# Side-chain edits in a minibinder against ribosomal protein uL18

The binder covers a patch of β-sheet and the adjoining loops on bacterial large ribosomal subunit protein uL18, a surface that mixes aromatic side chains with small polar ones. The binder is a helical protein of 83 residues and meets this patch with its third and fourth helices. Structures and outcomes alike are computed rather than measured, with changes in binding read from how a prediction model scores each variant's interface.

Target sequence: MKLNKNKNIIKLLNKKNLPILKVFRSLTNIYSQVIDDKGKVLVSSNSLKLKNVSKNDQAVYVGNDIAEKCLNKKIKQVVFDRGSFRYIGRIKTLADSARSKGLKI

Starting binder sequence: SLKKEIFNQLRALIKILRGSKKDKKKAKKLRKRIKKILKKAKRKGMSDEEIDDAIISAIFYFNPSKETVKELMKDIEKELKKL

Every edit is to the binder. Each trial is compared with the reference, the best design up to that point, which is initially the starting design.

## 1. p.Glu77Ala

The edit p.Glu77Ala is predicted to be very harmful. In the reference, Glu77 on helix 4 hydrogen-bonds to the target's Ser26, Thr28, Asn29 and Tyr31. Alanine can make none of these side-chain bonds, and the variant has no reliable binding arrangement, which suggests that the carboxylate anchors the helix.

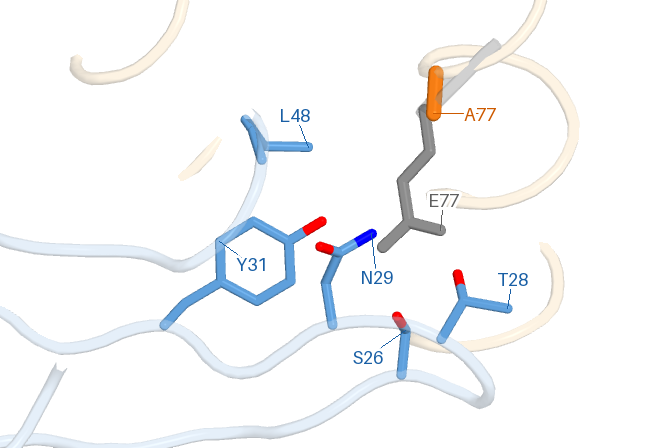
The p.Glu77Ala variant overlaid on the reference pose near target Ser26, Thr28, Asn29 and Tyr31, with the old side chain gray, the new one orange and target residues blue. Here and below, any dashes link polar atoms that lie close in one sampled model; some don't hold up in repeat predictions, and the text doesn't count them.

## 2. p.Ser57Asn

With p.Ser57Asn, the design is superior by the score. Ser57 on helix 3 hydrogen-bonds to the target's Gln33; asparagine keeps that bond and also reaches the target's Val41. The longer polar side chain probably fits better, although the backbone hydrogen bond from binder Lys66 to target Ser84 disappears. This variant becomes the reference.

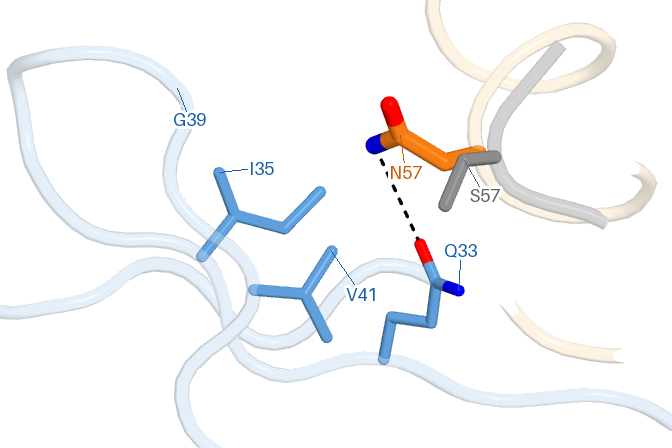
The p.Ser57Asn edit beside target Gln33, Ile35 and Val41.

## 3. p.Asn57Leu

Introducing p.Asn57Leu makes the design far inferior by the score, with no dependable placement on the target. Leucine is close to asparagine in size but cannot hydrogen-bond to the target's Gln33. Both serine and asparagine do, so polarity appears to matter more here than greasy contact with target Val41.

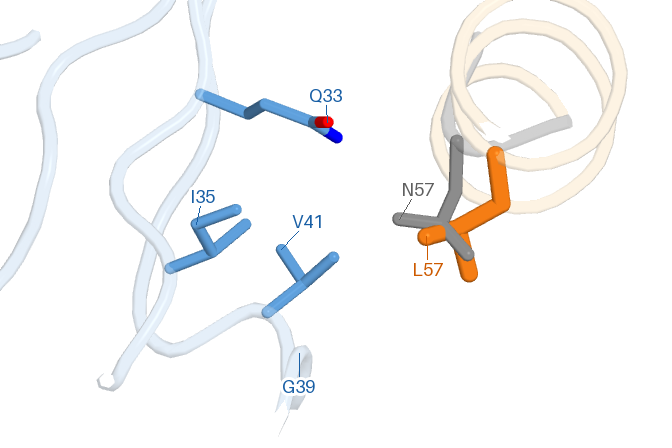
The p.Asn57Leu edit beside target Gln33, Ile35 and Val41.

## 4. p.Ile56Asn

The prediction for p.Ile56Asn is strongly harmful. Ile56 on helix 3 rests against the target's Phe24, Tyr31 and Gln33, whereas the variant's position is uncertain. Burying an amide beside aromatic rings may cost it its hydrogen bonds to water without supplying replacements.

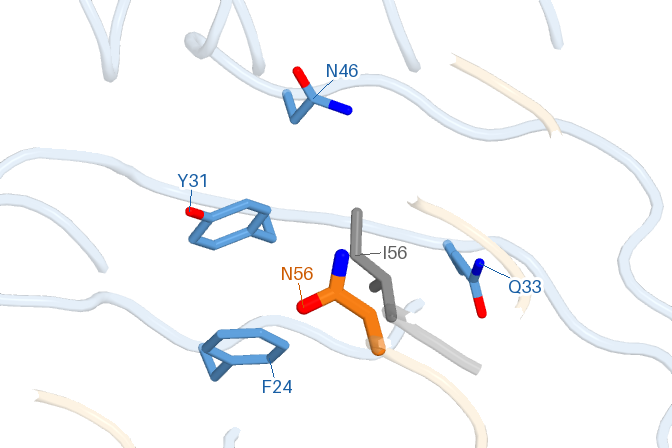
The p.Ile56Asn variant overlaid on the reference pose near target Phe24, Tyr31 and Gln33.

## 5. p.Asp53Ala

By the score, p.Asp53Ala is markedly inferior. Asp53 on helix 3 hydrogen-bonds to the target's Ser44 and has a backbone-mediated bond with target Gln33. Alanine removes the carboxylate and no credible complex emerges, so these polar links probably help position the helix on the sheet.

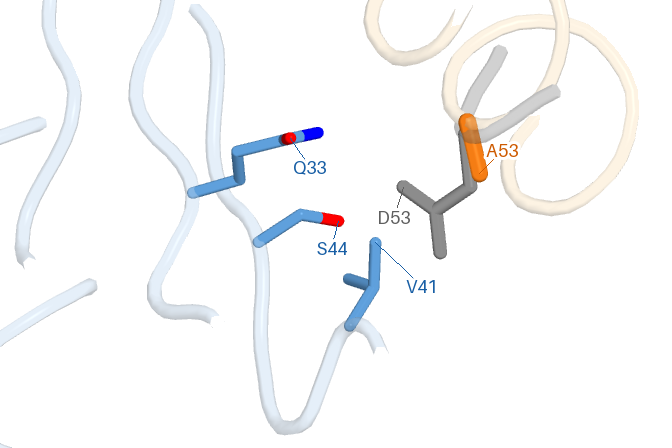
The p.Asp53Ala edit near target Gln33, Val41 and Ser44.

## 6. p.Phe60Tyr

The substitution p.Phe60Tyr is predicted to be severely harmful. Phe60 on helix 3 lies across the target's Lys22, Val23, Phe24, Ser32 and Gln33. Tyrosine adds only a hydroxyl, yet the variant cannot be placed with confidence. The site may lack room, or a bonding partner, for that group.

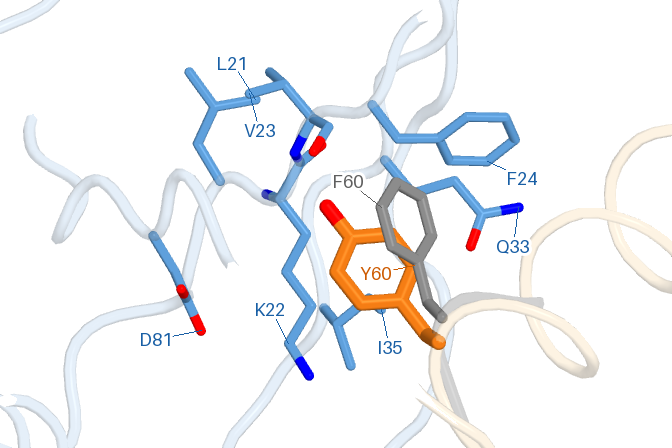
The p.Phe60Tyr variant overlaid on the reference pose near target Lys22, Val23, Phe24 and Gln33.

## 7. p.Asn63Gln

The p.Asn63Gln variant is much inferior by the score and has no well-defined binding mode. Asn63, in the loop between helices 3 and 4, makes no consistent contact with the target in the reference, so the contacts do not explain the result. An effect on the loop's shape is possible.

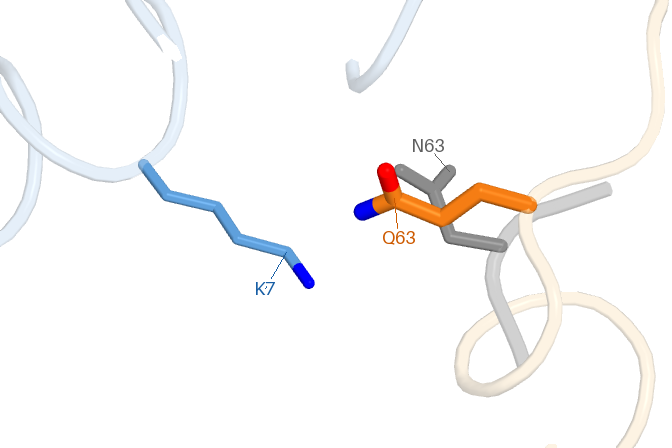
The p.Asn63Gln edit, drawn with target Lys7.

## 8. p.Asp53Phe

For p.Asp53Phe, the predicted effect is very harmful. The ring cannot reproduce aspartate's hydrogen bond to target Ser44, and the modelled complex is unreliable. Since small and large nonpolar replacements fare alike, the loss of the polar group is a likelier cause than size alone.

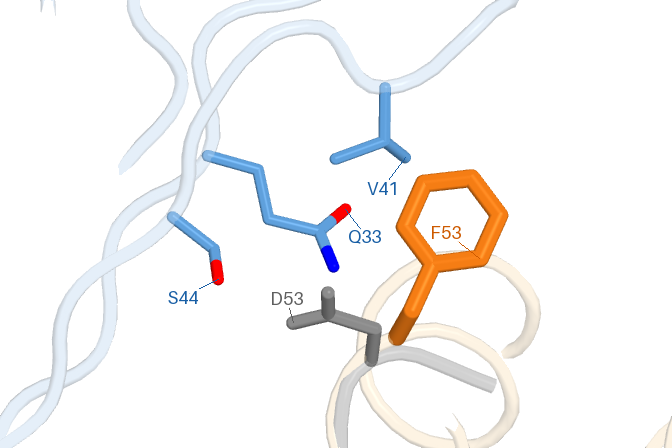
The p.Asp53Phe variant overlaid on the reference pose near target Gln33, Val41 and Ser44.

## 9. p.Ile56Leu + p.Phe60Tyr

Together, p.Ile56Leu + p.Phe60Tyr are far inferior by the score. Both original residues touch the target's Phe24 and Gln33, and the double variant finds no convincing position. Tyrosine at 60 is already damaging alone, so this trial cannot reveal the effect of leucine at 56.

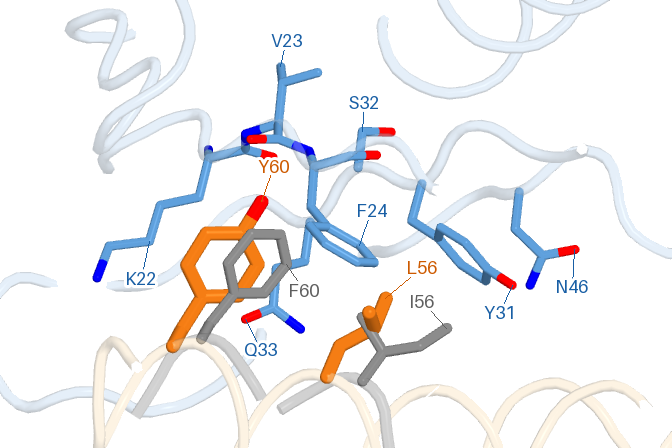
The p.Ile56Leu + p.Phe60Tyr edits near target Lys22, Phe24, Tyr31 and Gln33.

## 10. p.Ile56Ala

The edit p.Ile56Ala is predicted to be helpful. Isoleucine touches the target's Phe24, Tyr31 and Gln33, while alanine touches only Phe24. Elsewhere, binder Val69 gains contact with target Phe85, and binder Asn57 loses contact with target Val41. A smaller side chain that remains nonpolar may let the helices settle more comfortably on the sheet. The edit joins p.Ser57Asn in the reference.

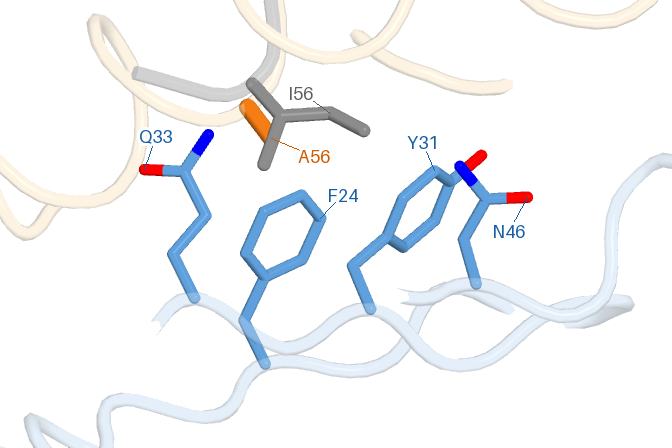
The p.Ile56Ala edit near target Phe24, Tyr31, Gln33 and Asn46.

## 11. p.Ala56Leu

With p.Ala56Leu, the design is greatly inferior by the score. The compact contact between alanine and target Phe24 gives way to an uncertain complex. Isoleucine is the same size as leucine and is accommodated, so shape probably matters as well as volume: leucine branches farther from the backbone and may crowd the sheet.

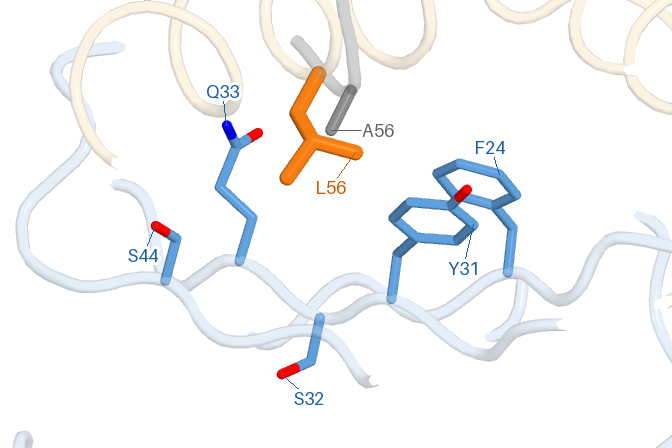
The p.Ala56Leu edit near target Phe24, Tyr31 and Gln33.

## 12. p.Leu80Phe

Prediction rates p.Leu80Phe as highly harmful. Leu80, near the end of helix 4, rests on the target's Leu48. Phenylalanine is also hydrophobic, but the variant has no trustworthy pose, perhaps because a larger, rigid ring fits poorly at this edge of the interface.

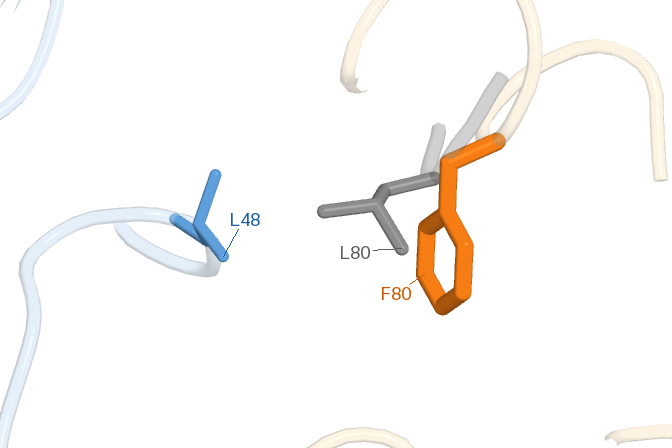
The p.Leu80Phe variant overlaid on the reference pose near target Leu48.

## 13. p.Arg18Ser + p.Lys66Arg

The pair p.Arg18Ser + p.Lys66Arg is superior by the score. Position 18, on helix 1, has no persistent target contact before or after. On helix 4, Lys66 touches the target's Phe85, and arginine extends this contact to Ser84, although it also approaches the like charge of target Arg86. The broader contact may help, but neither edit is tested alone, so neither can take the credit. Both enter the reference.

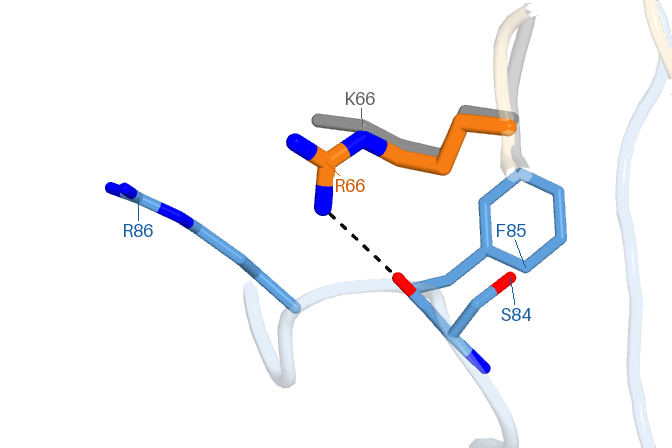
The p.Lys66Arg edit near target Ser84, Phe85 and Arg86.

## 14. p.Phe60Thr

The substitution p.Phe60Thr is predicted to be harmless, scoring about level with the reference. Threonine gives up the ring's contacts with target Val23, Tyr31 and Ser32 but still touches Lys22 and Phe24. It adds a hydrogen bond to target Gln33 and a backbone-mediated one with target Lys22. Binder Asp52 also gains a bond to target Asn46, and binder Ala56 now meets target Gln33.

These gains appear to offset the lost packing. The site evidently can accept a hydroxyl, so tyrosine's problem is more likely its length or where it places that group. The reference keeps Phe60.

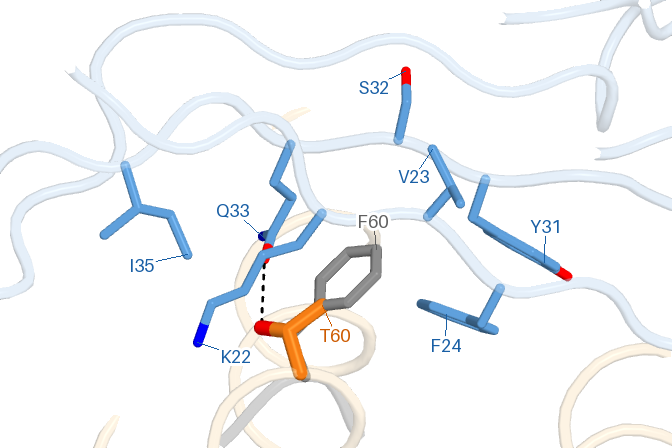
The p.Phe60Thr edit near target Lys22, Phe24 and Gln33.

## 15. p.Lys70Phe

For p.Lys70Phe, the prediction is a helpful change. Lys70 on helix 4 touches only the target's Leu27, whereas phenylalanine lies against Arg25, Ser26, Leu27 and Phe85. The ring probably suits this partly hydrophobic surface, and it removes a positive charge near target Arg25. Binder Asn63 gains a hydrogen bond to target Ser84, while binder Arg66 moves away from target Ser84 and Arg86. The edit is carried into the reference.

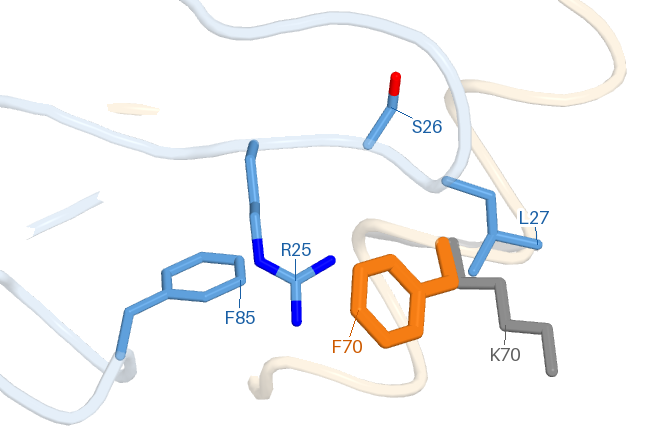
The p.Lys70Phe edit near target Arg25, Ser26, Leu27 and Phe85.

## 16. p.Arg66Tyr

By the score, p.Arg66Tyr is far inferior. Arg66 lies against the target's Phe85 and close to its Arg25. Tyrosine would remove that apparent charge repulsion, yet no reliable complex forms in the model. The contacts offer no clear explanation, though the site may need the long, flexible chain that lysine and arginine share.

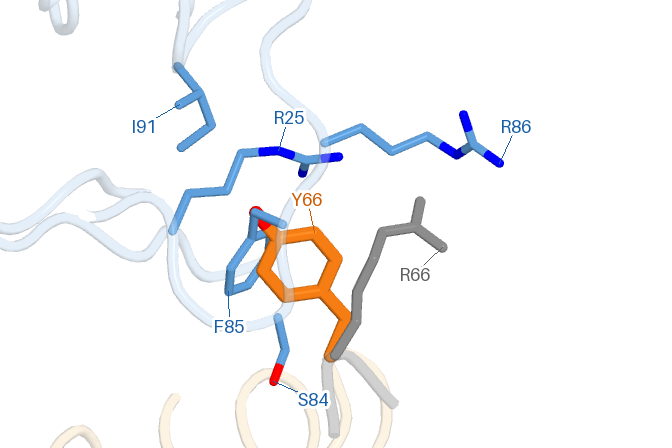
The p.Arg66Tyr variant overlaid on the reference pose near target Arg25, Ser84, Phe85 and Arg86.

## 17. p.Met73Arg

The edit p.Met73Arg is predicted to be very harmful, leaving the binder's placement unresolved. Met73 on helix 4 nestles among the target's Phe24, Ser26 and Tyr31. Arginine would probably bury an unpaired charge in a site suited to a flexible, nonpolar chain.

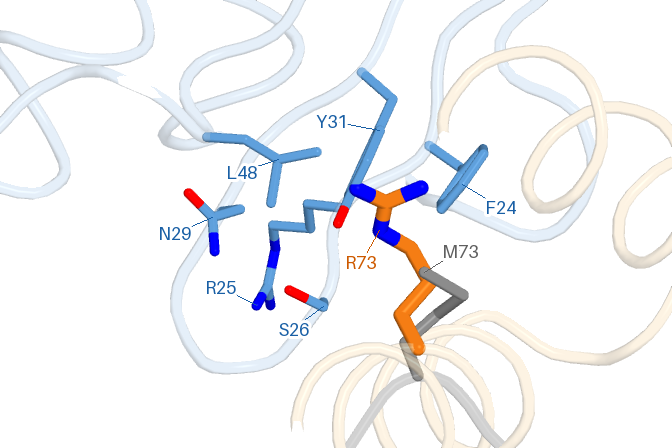
The p.Met73Arg variant overlaid on the reference pose near target Phe24, Ser26 and Tyr31.

## The resulting design and what the target favors

The best design comes from trial 15 and carries p.Arg18Ser + p.Ile56Ala + p.Ser57Asn + p.Lys66Arg + p.Lys70Phe. It is far superior to the starting design by the score, and its interface is predicted with confidence.

Final binder sequence: SLKKEIFNQLRALIKILSGSKKDKKKAKKLRKRIKKILKKAKRKGMSDEEIDDAIANAIFYFNPSRETVFELMKDIEKELKKL

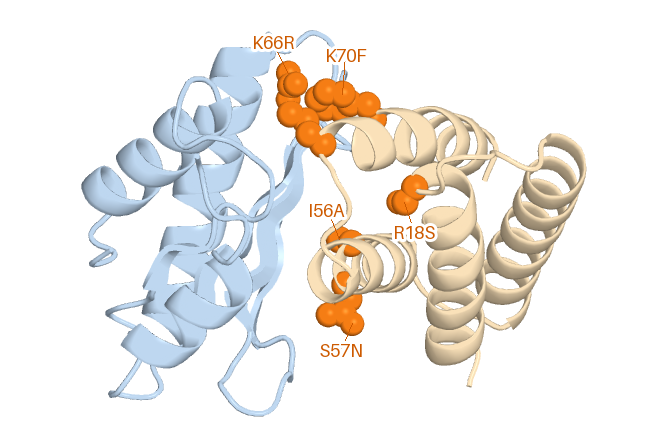
The whole final complex, with the target pale blue, the binder pale orange and the side chains that differ from the start shown as orange spheres.

The predictions favor a nonpolar center over the target's Phe24, formed by binder Ala56, Ile59, Phe60, Val69 and Met73 and extended toward target Leu27 and Phe85 by binder Phe70. Position 56 does best when small and nonpolar. Position 60 accepts either a broad phenyl ring or a short threonine that hydrogen-bonds to the sheet.

Around this center, the predictions favor polar anchors on the binder: Glu77 for the target's Ser26, Thr28, Asn29 and Tyr31, Asp53 for its Ser44, and Asn57 for its Gln33. They also favor keeping the binder's Asn63, which in the final model bonds to target Ser84, and a long, basic side chain at 66 against target Phe85. Binder Asp48 forms a salt bridge with target Lys49, though no trial tests its value.

The changes to avoid, by prediction, are nonpolar replacements at binder positions 53, 57 and 77, an amide at 56, a positive charge at 73 and tyrosine at 66. Modest increases in size also fare badly, including leucine for alanine at 56, tyrosine at 60, glutamine at 63 and phenylalanine at 80.